# Reading the interface between a nanobody and GpW

The target was the GpW protein from Alphaproteobacteria: MPTETEKKQARLDQAEQALHDLLTGEQVVRVEYDGDMQEYTRTTEHRLRAYIQELKIDLGLVVKKARSRRVLF

The starting binder was a nanobody: QVQLVESGGGLVQAGGSLRLSCAASGFTFSTYLAAWYRQAPGKEREWVAAISSTGSRPRYADSVKGRFTISRDNAKNTVYLQMNSLKPEDTAVYYCNVFNIGDDGGLENYWGQGTQVTVSA

Structure prediction before any mutation:
């Protein structure tokens, strides 16, 4: 049984390959979202990039940009 | 300094094999998709193979499926291309490429200098 981390890594791998396919000439790519299929084209590529970024953040591979933190009481 | 260094190219007879390597340094290789491209004289650069950042999803252009194998070793910061059953039409300069989405959502690409593969009839 895959762990939740292994499931997220598999989703990241799928999404990375889909983005690369789109950039290398595919017109439409498909990515599975927990039982649903989502299609992307060159005009909706930004949505696929955002999804990849969210997965990377969840997996600790990328840190969201941080600005100065306010000091809180 | 970001650096990608290809090696393993050369001259081989048709039907032969070569193994290309690309050693990466100066960045976190394990977060990048890695790929091989090639460019024959007078032709546009074309994609050959790609492998996801974790190494679990290799993908190939139709012209090389069943003959070429991409792999990576993230502990060694290296991506490989095993080329079997080589044909004269595989003659090209082969380029290593890595690809990621940057922190701002933009595309990041790095390219090697290329290694020549020549397949004689």
């Amino acid at each position: 049984m895959p762990t939740e981390t292994e499931k997220k890594q598999a989703r990241l791998d799928q999404a990375e390959q889909a983005l690369h396919d789109l950039l290398t000439g595919e017109q439409v790519v498909r990515v599975e979202y927990d039982g649903d299929m989502q299609e992307y084209t060159r005009t909706t590529e930004h949505r696929l990039r955002a999804y990849i970024q969210e997965l990377k953040i969840d997996l600790g591979l990328v840190v969201k940009k941080a600005r100065s933190r306010r000091v809180l009481f | 300094q970001v650096q990608l260094v290809e090696s393993g190219g050369g001259l081989v007879q048709a039907g032969g094999s070569l193994r290309l390597s690309c050693a990466a340094s100066g960045f976190t290789f394990s977060t990048y998709l890695a790929a091989w491209y090639r460019q024959a004289p007078g032709k546009e650069r074309e994609w050959v193979a790609a492998i996801s950042s974790t190494g679990s999803r290799p993908r190939y252009a139709d012209s090389v499926k069943g003959r070429f194998t991409i792999s990576r070793d993230n502990a060694k910061n290296t991506v490989y291309l095993q080329m079997n059953s080589l044909k004269p039409e595989d003659t090209a300069v082969y380029y290593c490429n890595v690809f990621n989405i940057g922190d701002d959502g933009g595309l990041e690409n790095y390219w090697g200098q290329g290694t020549q593969v020549t397949v004689s009839a």

The site was largely helical. The binder's CDR2 loop faced a polar stretch of the target comprising Asp13, Gln14, Glu16, Gln17 and Asp21, while binder Leu33, Tyr37, Trp47 and Ala50 gathered around target His20. CDR3 covered target Leu19, Leu23 and Ile52 and hydrogen-bonded to Arg49, Gln53 and Lys56.

None of these binders was made or assayed; all structures and binding effects are predictions. Each design was compared with its parent sequence, the best one up to that point. Numbering is sequential along each chain. Replaced residues are always the binder's, and their contact partners the target's.

## The CDR3 backbone at target Gln53

The first design changed glycine 102, whose backbone hydrogen-bonded to Gln53, to threonine. This produced essentially unaltered predicted binding, and the parent sequence stayed. No reliable structure emerged to show whether the bond survived.

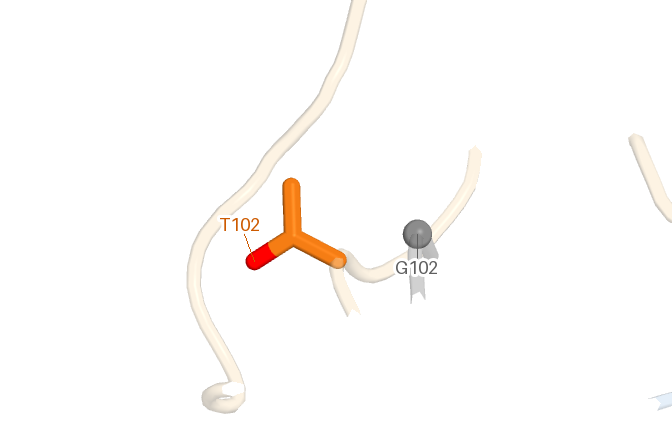
Glycine 102 to threonine, with no target residue near enough to draw; close-ups show old side chains in gray, new ones in orange and target residues in blue. In every panel, a dashed line is a polar contact in that particular model; the discussion ignores those that don't recur across predictions.

## Around target Asp13, Glu16 and His20

Serine 52 to threonine was paired with serine 53 to leucine. Ser52 had rested against Asp13, and Ser53 had hydrogen-bonded to Glu16 through both backbone and side chain. The pair appeared detrimental to predicted binding. The new contacts were uncertain, but leucine has no hydroxyl to offer a carboxylate, which may have contributed.

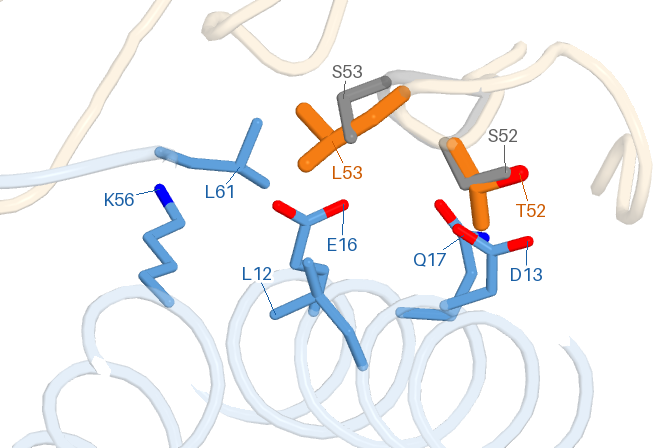
Serine 52 to threonine and serine 53 to leucine, overlaid on the parent's pose beside target Asp13 and Glu16.

Next came isoleucine 51 to phenylalanine with serine 53 to threonine, changing a residue that grazed Gln17 and the partner of Glu16. Grafting these onto the parent sequence loosened its modelled grip. No dependable pose was found. Threonine keeps a hydroxyl, so crowding by its methyl group or by the new ring is one possible explanation.

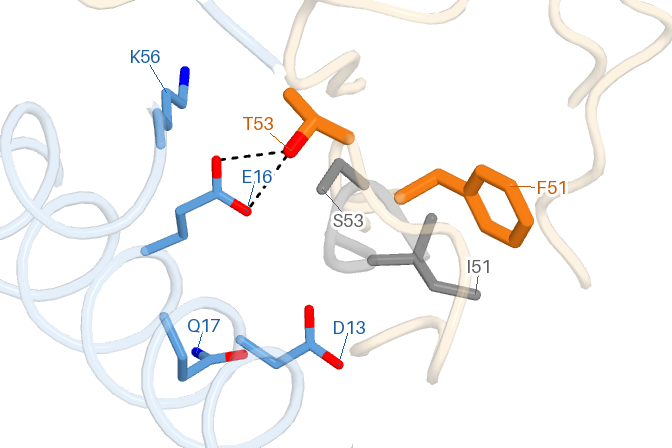
Isoleucine 51 to phenylalanine and serine 53 to threonine, near target Glu16 and Gln17.

Another design combined leucine 33 to isoleucine, asparagine 100 to tyrosine and aspartate 104 to glutamate. Leu33 had lain against Glu16 and His20, Asn100 had hydrogen-bonded to Lys56, and Asp104 had brushed Lys65. The design was predicted to perform worse than the parent sequence. Its geometry was unresolved, and no single replacement could be blamed.

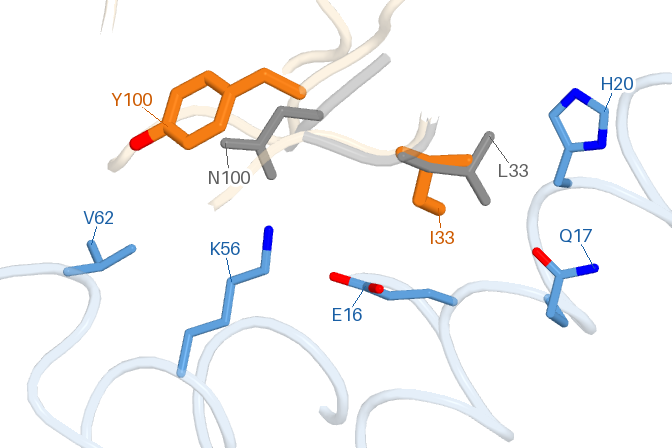
Leucine 33 to isoleucine and asparagine 100 to tyrosine, overlaid on the parent's pose near target Glu16, His20 and Lys56.

Serine 56 to arginine came with arginine 59 to histidine. Ser56 had hydrogen-bonded to Asp13, while Arg59 had leaned on Gln17 and formed a salt bridge with Asp21. The computed association was stronger, and this design became the parent sequence. Arg56 formed a salt bridge with Asp13 and a hydrogen bond to Gln9, and His59 hydrogen-bonded to Gln17 and Asp21. Elsewhere, binder Ser52 gained a hydrogen bond to Asp13 and the binder's Thr31 backbone gained one to Lys56, although binder Asp103 lost its bond to Gln53. A positive charge beside Asp13 plausibly helped, but neither replacement was tried alone.

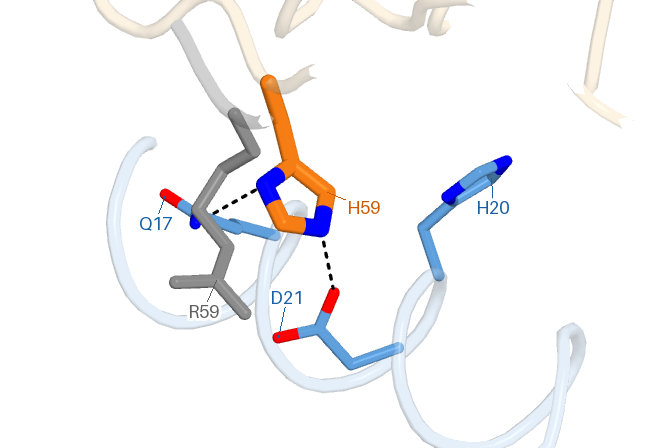
Arginine 59 to histidine, with target Gln17, His20 and Asp21.

## Across the three binder loops

Arginine 56 to tryptophan, phenylalanine 99 to valine and glycine 102 to proline were tried together. Arg56 had engaged Gln9 and Asp13, Phe99 had covered Leu19 and Leu23, and Gly102 had only skimmed Gln53. Predicted binding trailed far behind that of the parent sequence. With no trustworthy structure, the lost charge, reduced hydrophobic reach and stiffened backbone all remained candidate causes.

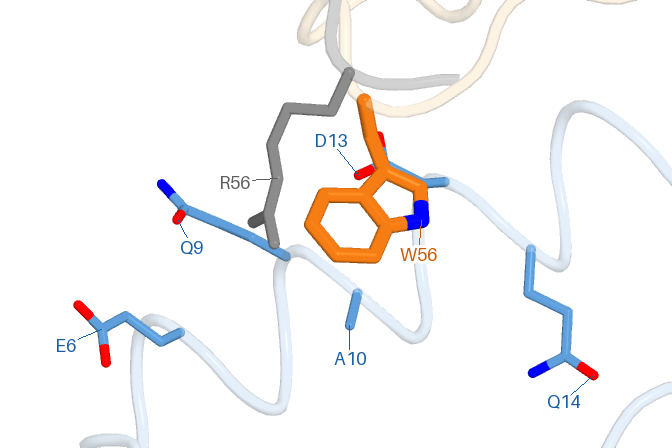
Arginine 56 to tryptophan, overlaid on the parent's pose near target Gln9 and Asp13.

Phenylalanine 27 to isoleucine altered a CDR1 residue with no lasting target contact. It produced about the same predicted binding and was not kept. Ile27 also stayed clear of the target, which probably explains the indifference, though binder Arg56 settled against Gln9.

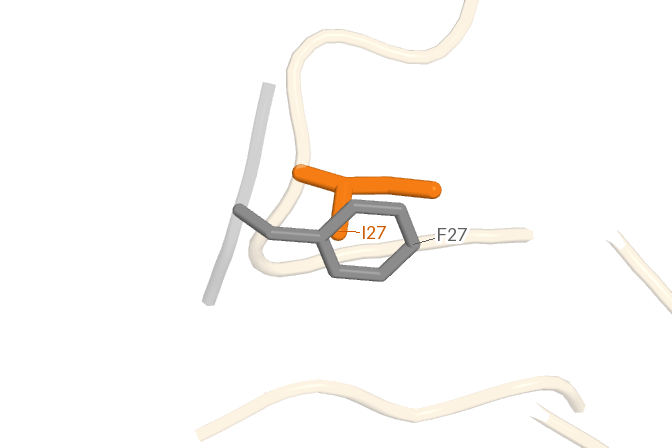
Phenylalanine 27 to isoleucine, with no target residue close enough to show.

Arginine 57 to valine accompanied glycine 105 to lysine. Arg57 had stretched along Asp13, Gln14 and Gln17, hydrogen-bonding to the last, and the Gly105 backbone had bonded to Arg49. The combination appeared harmful to modelled binding. It could not be placed with confidence, but valine seems too short to span that surface, and lysine may disfavor a backbone shape open to glycine.

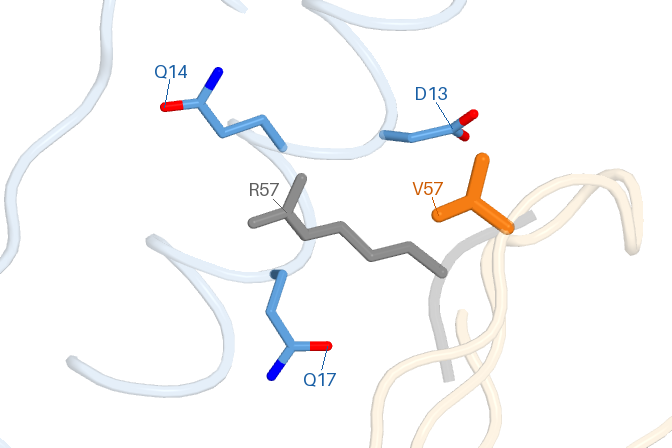
Arginine 57 to valine, with target Asp13, Gln14 and Gln17.

One design joined serine 53 to threonine, arginine 56 to glycine and arginine 57 to methionine. The old residues had together contacted Gln9, Asp13, Gln14, Glu16 and Gln17. Adding these replacements weakened the parent sequence's predicted hold. The resulting contacts were unclear, although removing two positive charges beside an acidic surface could have been costly.

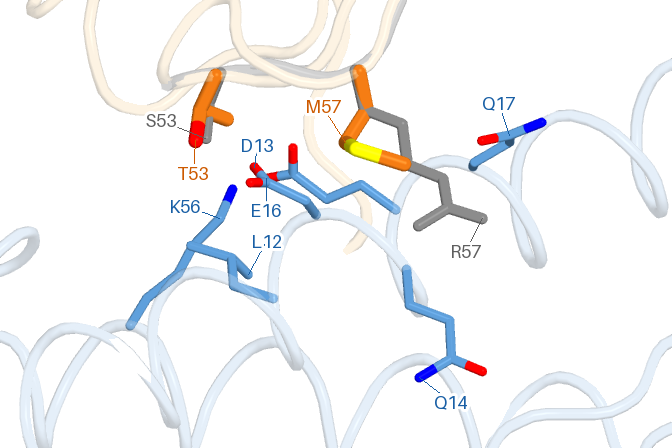
Serine 53 to threonine and arginine 57 to methionine, overlaid on the parent's pose near target Asp13, Glu16 and Gln17.

Arginine 57 to tyrosine, histidine 59 to arginine and phenylalanine 99 to glutamate followed. Arg57 had lain along Asp13, Gln14 and Gln17, His59 had bonded to Gln17 and Asp21, and Phe99 had met Leu19 and Leu23. In the calculation, this design performed far worse than the parent sequence. No firm pose resulted. Placing a carboxylate against two leucines is a likely liability, since they cannot make up for the water it must shed.

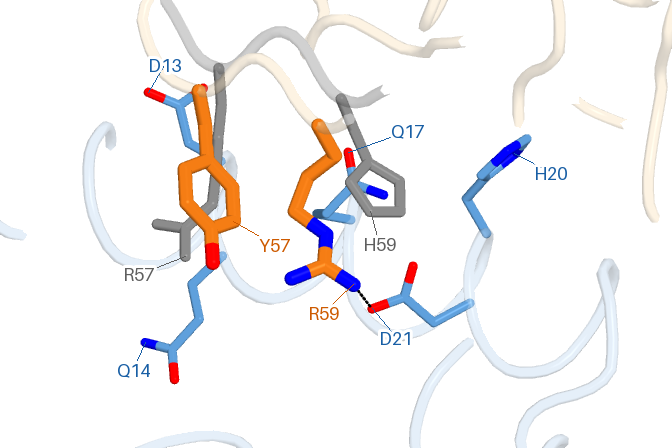
Arginine 57 to tyrosine and histidine 59 to arginine, near target Asp13, Gln17 and Asp21.

Serine 52 to arginine was tried alone. The serine had sat against Asp13 and hydrogen-bonded to it. The predicted association was far weaker than in the parent sequence. The arginine's placement was uncertain, but the result suggests that this position lacked room for a long side chain, even one whose charge complemented the target.

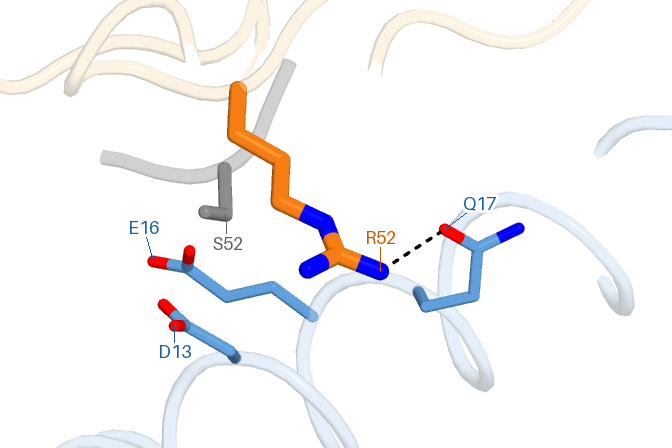
Serine 52 to arginine, with target Asp13, Glu16 and Gln17.

Alanine 50 to tyrosine was paired with isoleucine 101 to asparagine. Ala50 had touched His20, and Ile101 had nestled among Leu19, Arg49 and Ile52. Computed binding fell far short of that of the parent sequence. No reliable complex was available, but tyrosine may have crowded His20, and asparagine may have brought an unwelcome polar group to a hydrophobic patch.

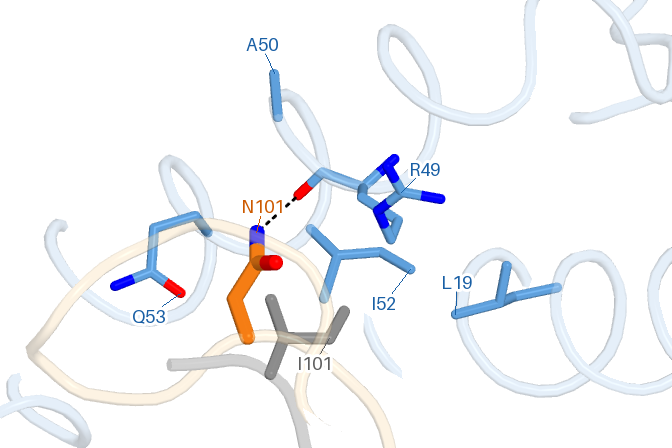
Isoleucine 101 to asparagine, with target Leu19, Arg49 and Ile52.

## The edges near target Gln9 and Leu23

The next design combined threonine 54 to serine, aspartate 103 to proline and tyrosine 110 to phenylalanine. Thr54 had hydrogen-bonded to Asp13, Asp103 had rested on Lys65, and Tyr110 had made no persistent contact. The replacements produced tighter predicted binding and were carried forward. Ser54 kept the Asp13 bond, and both it and binder Arg56 lay against Gln9. Pro103 only grazed Gln53, Phe110 stayed off the target, and binder Leu107 lost contact with Arg49. A closer fit at Gln9 or a proline-stiffened CDR3 might account for the gain, but the contacts did not settle it.

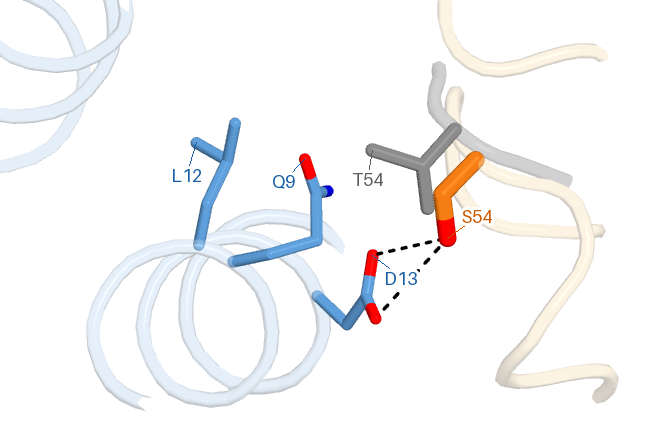
Threonine 54 to serine, with target Gln9, Leu12 and Asp13.

Arginine 56 to proline came with leucine 107 to isoleucine, at positions that had touched Gln9 and Leu23, respectively. The pair appeared severely detrimental to predicted binding. The structure was indeterminate; proline could have distorted CDR2, or isoleucine's branch near the backbone could have spoiled the fit at Leu23.

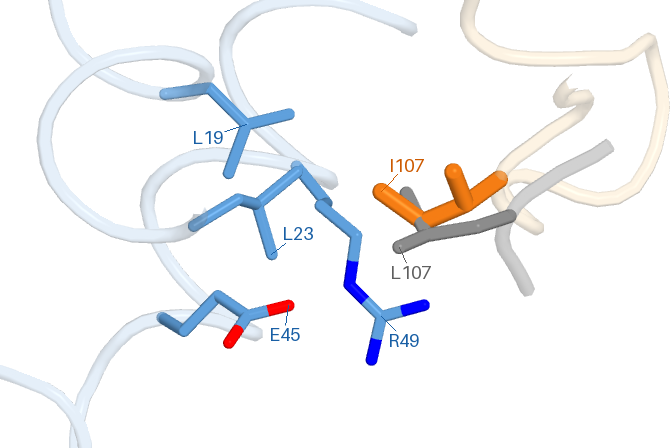
Leucine 107 to isoleucine, with target Leu19, Leu23 and Arg49.

## CDR3 and the hydrophobic patch

Isoleucine 101 to valine was combined with glycine 102 to leucine. In this parent sequence, Ile101 contacted Leu19 and Arg49, and the Gly102 backbone bonded to Gln53. Grafting on the pair improved the modelled grip, and both were kept. Val101 lay against Arg49, Ile52 and Gln53, both new residues made backbone hydrogen bonds to Gln53, and binder Leu107 regained Arg49. The shorter valine may have let the loop sit closer to that helix, though its effect was not isolated.

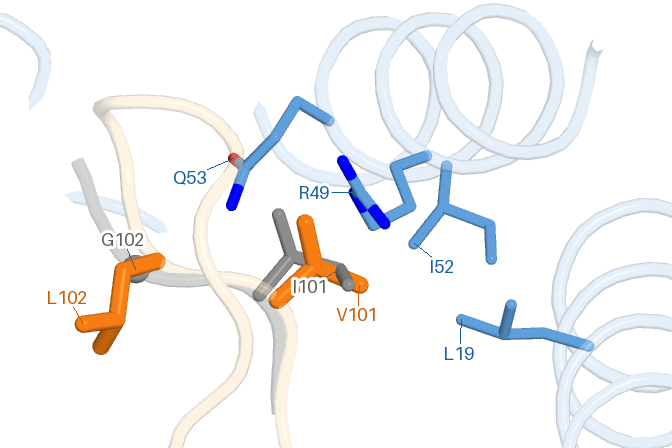
Isoleucine 101 to valine and glycine 102 to leucine, with target Leu19, Arg49, Ile52 and Gln53.

Phenylalanine 99 to leucine replaced a ring that had touched Leu19, His20 and Leu23. The design was predicted to perform better and became the parent sequence. Leu99 retained only the Leu23 contact, so the contacts alone did not explain the gain. Perhaps a smaller, still hydrophobic side chain eased crowding.

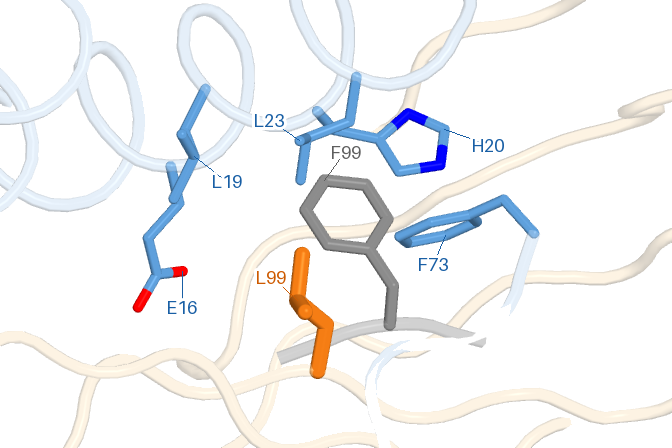
Phenylalanine 99 to leucine, with target Leu19, His20 and Leu23.

## Target Asp13 and the CDR3 loop

Serine 52 to tyrosine accompanied aspartate 104 to phenylalanine. Ser52 had hydrogen-bonded to Asp13, whereas Asp104 had no stable partner. The computed association was far weaker than in the parent sequence. No convincing pose emerged, but the loss echoed the arginine result and was consistent with tight space at position 52.

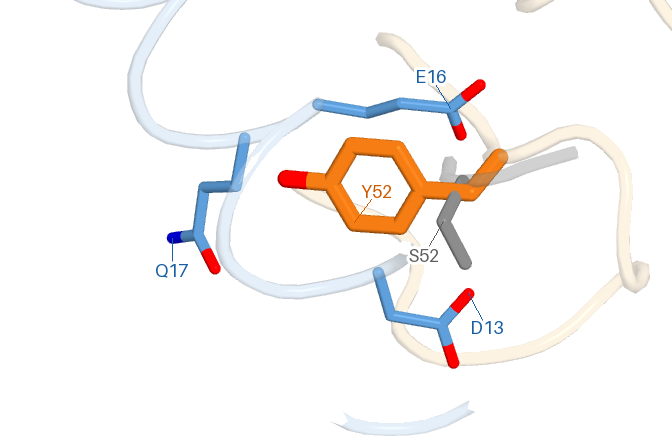
Serine 52 to tyrosine, with target Asp13, Glu16 and Gln17.

Arginine 57 to lysine was paired with glycine 105 to lysine. Arg57 had spanned Asp13, Gln14 and Gln17, and the Gly105 backbone had bonded to Arg49. Predicted binding lagged far behind that of the parent sequence. Lys57 reproduced the arginine's contacts and binder Arg56 regained a salt bridge with Asp13, but Lys105 made no lasting contact. This points toward position 105 as the cause, without proving it.

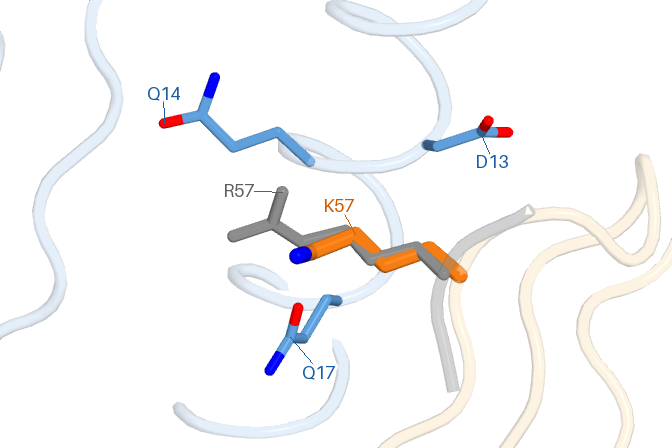
Arginine 57 to lysine, with target Asp13, Gln14 and Gln17.

## The whole interface

The best design carried Ser54, Arg56, His59, Leu99, Val101, Leu102, Pro103 and Phe110, and was predicted to bind far better than the starting nanobody.

Its sequence was: QVQLVESGGGLVQAGGSLRLSCAASGFTFSTYLAAWYRQAPGKEREWVAAISSSGRRPHYADSVKGRFTISRDNAKNTVYLQMNSLKPEDTAVYYCNVLNVLPDGGLENFWGQGTQVTVSA

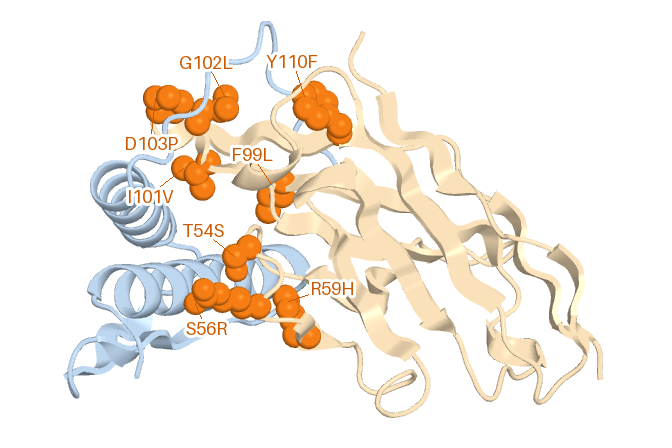
The final complex, with the target pale blue, the binder pale orange and side chains that differ from the start as orange spheres.

Against target Asp13 and Glu16, the predictions favored small hydrogen-bonding side chains, with serines at binder positions 52, 53 and 54. Beside them, they favored arginines at 56 and 57, reaching target Gln9 and Gln17, and histidine at 59, which ended up against Gln17 and hydrogen-bonded to His20. Binder Leu33, Tyr37, Trp47 and Ala50 remained around that same target histidine.

On the patch formed by target Leu23, Arg49 and Ile52, they favored moderate aliphatic side chains: binder Leu99, Val101 and Leu107. Binder Asn100 and the Gly105 backbone added hydrogen bonds to target Lys56 and Arg49.

The clearest thing to avoid was bulk at binder position 52. Less certainly, because the replacements came in combinations, the predictions also disfavored a large residue at 50, polar residues at 99 or 101, and giving up Ser53, Gly105 or either of the arginines at 56 and 57.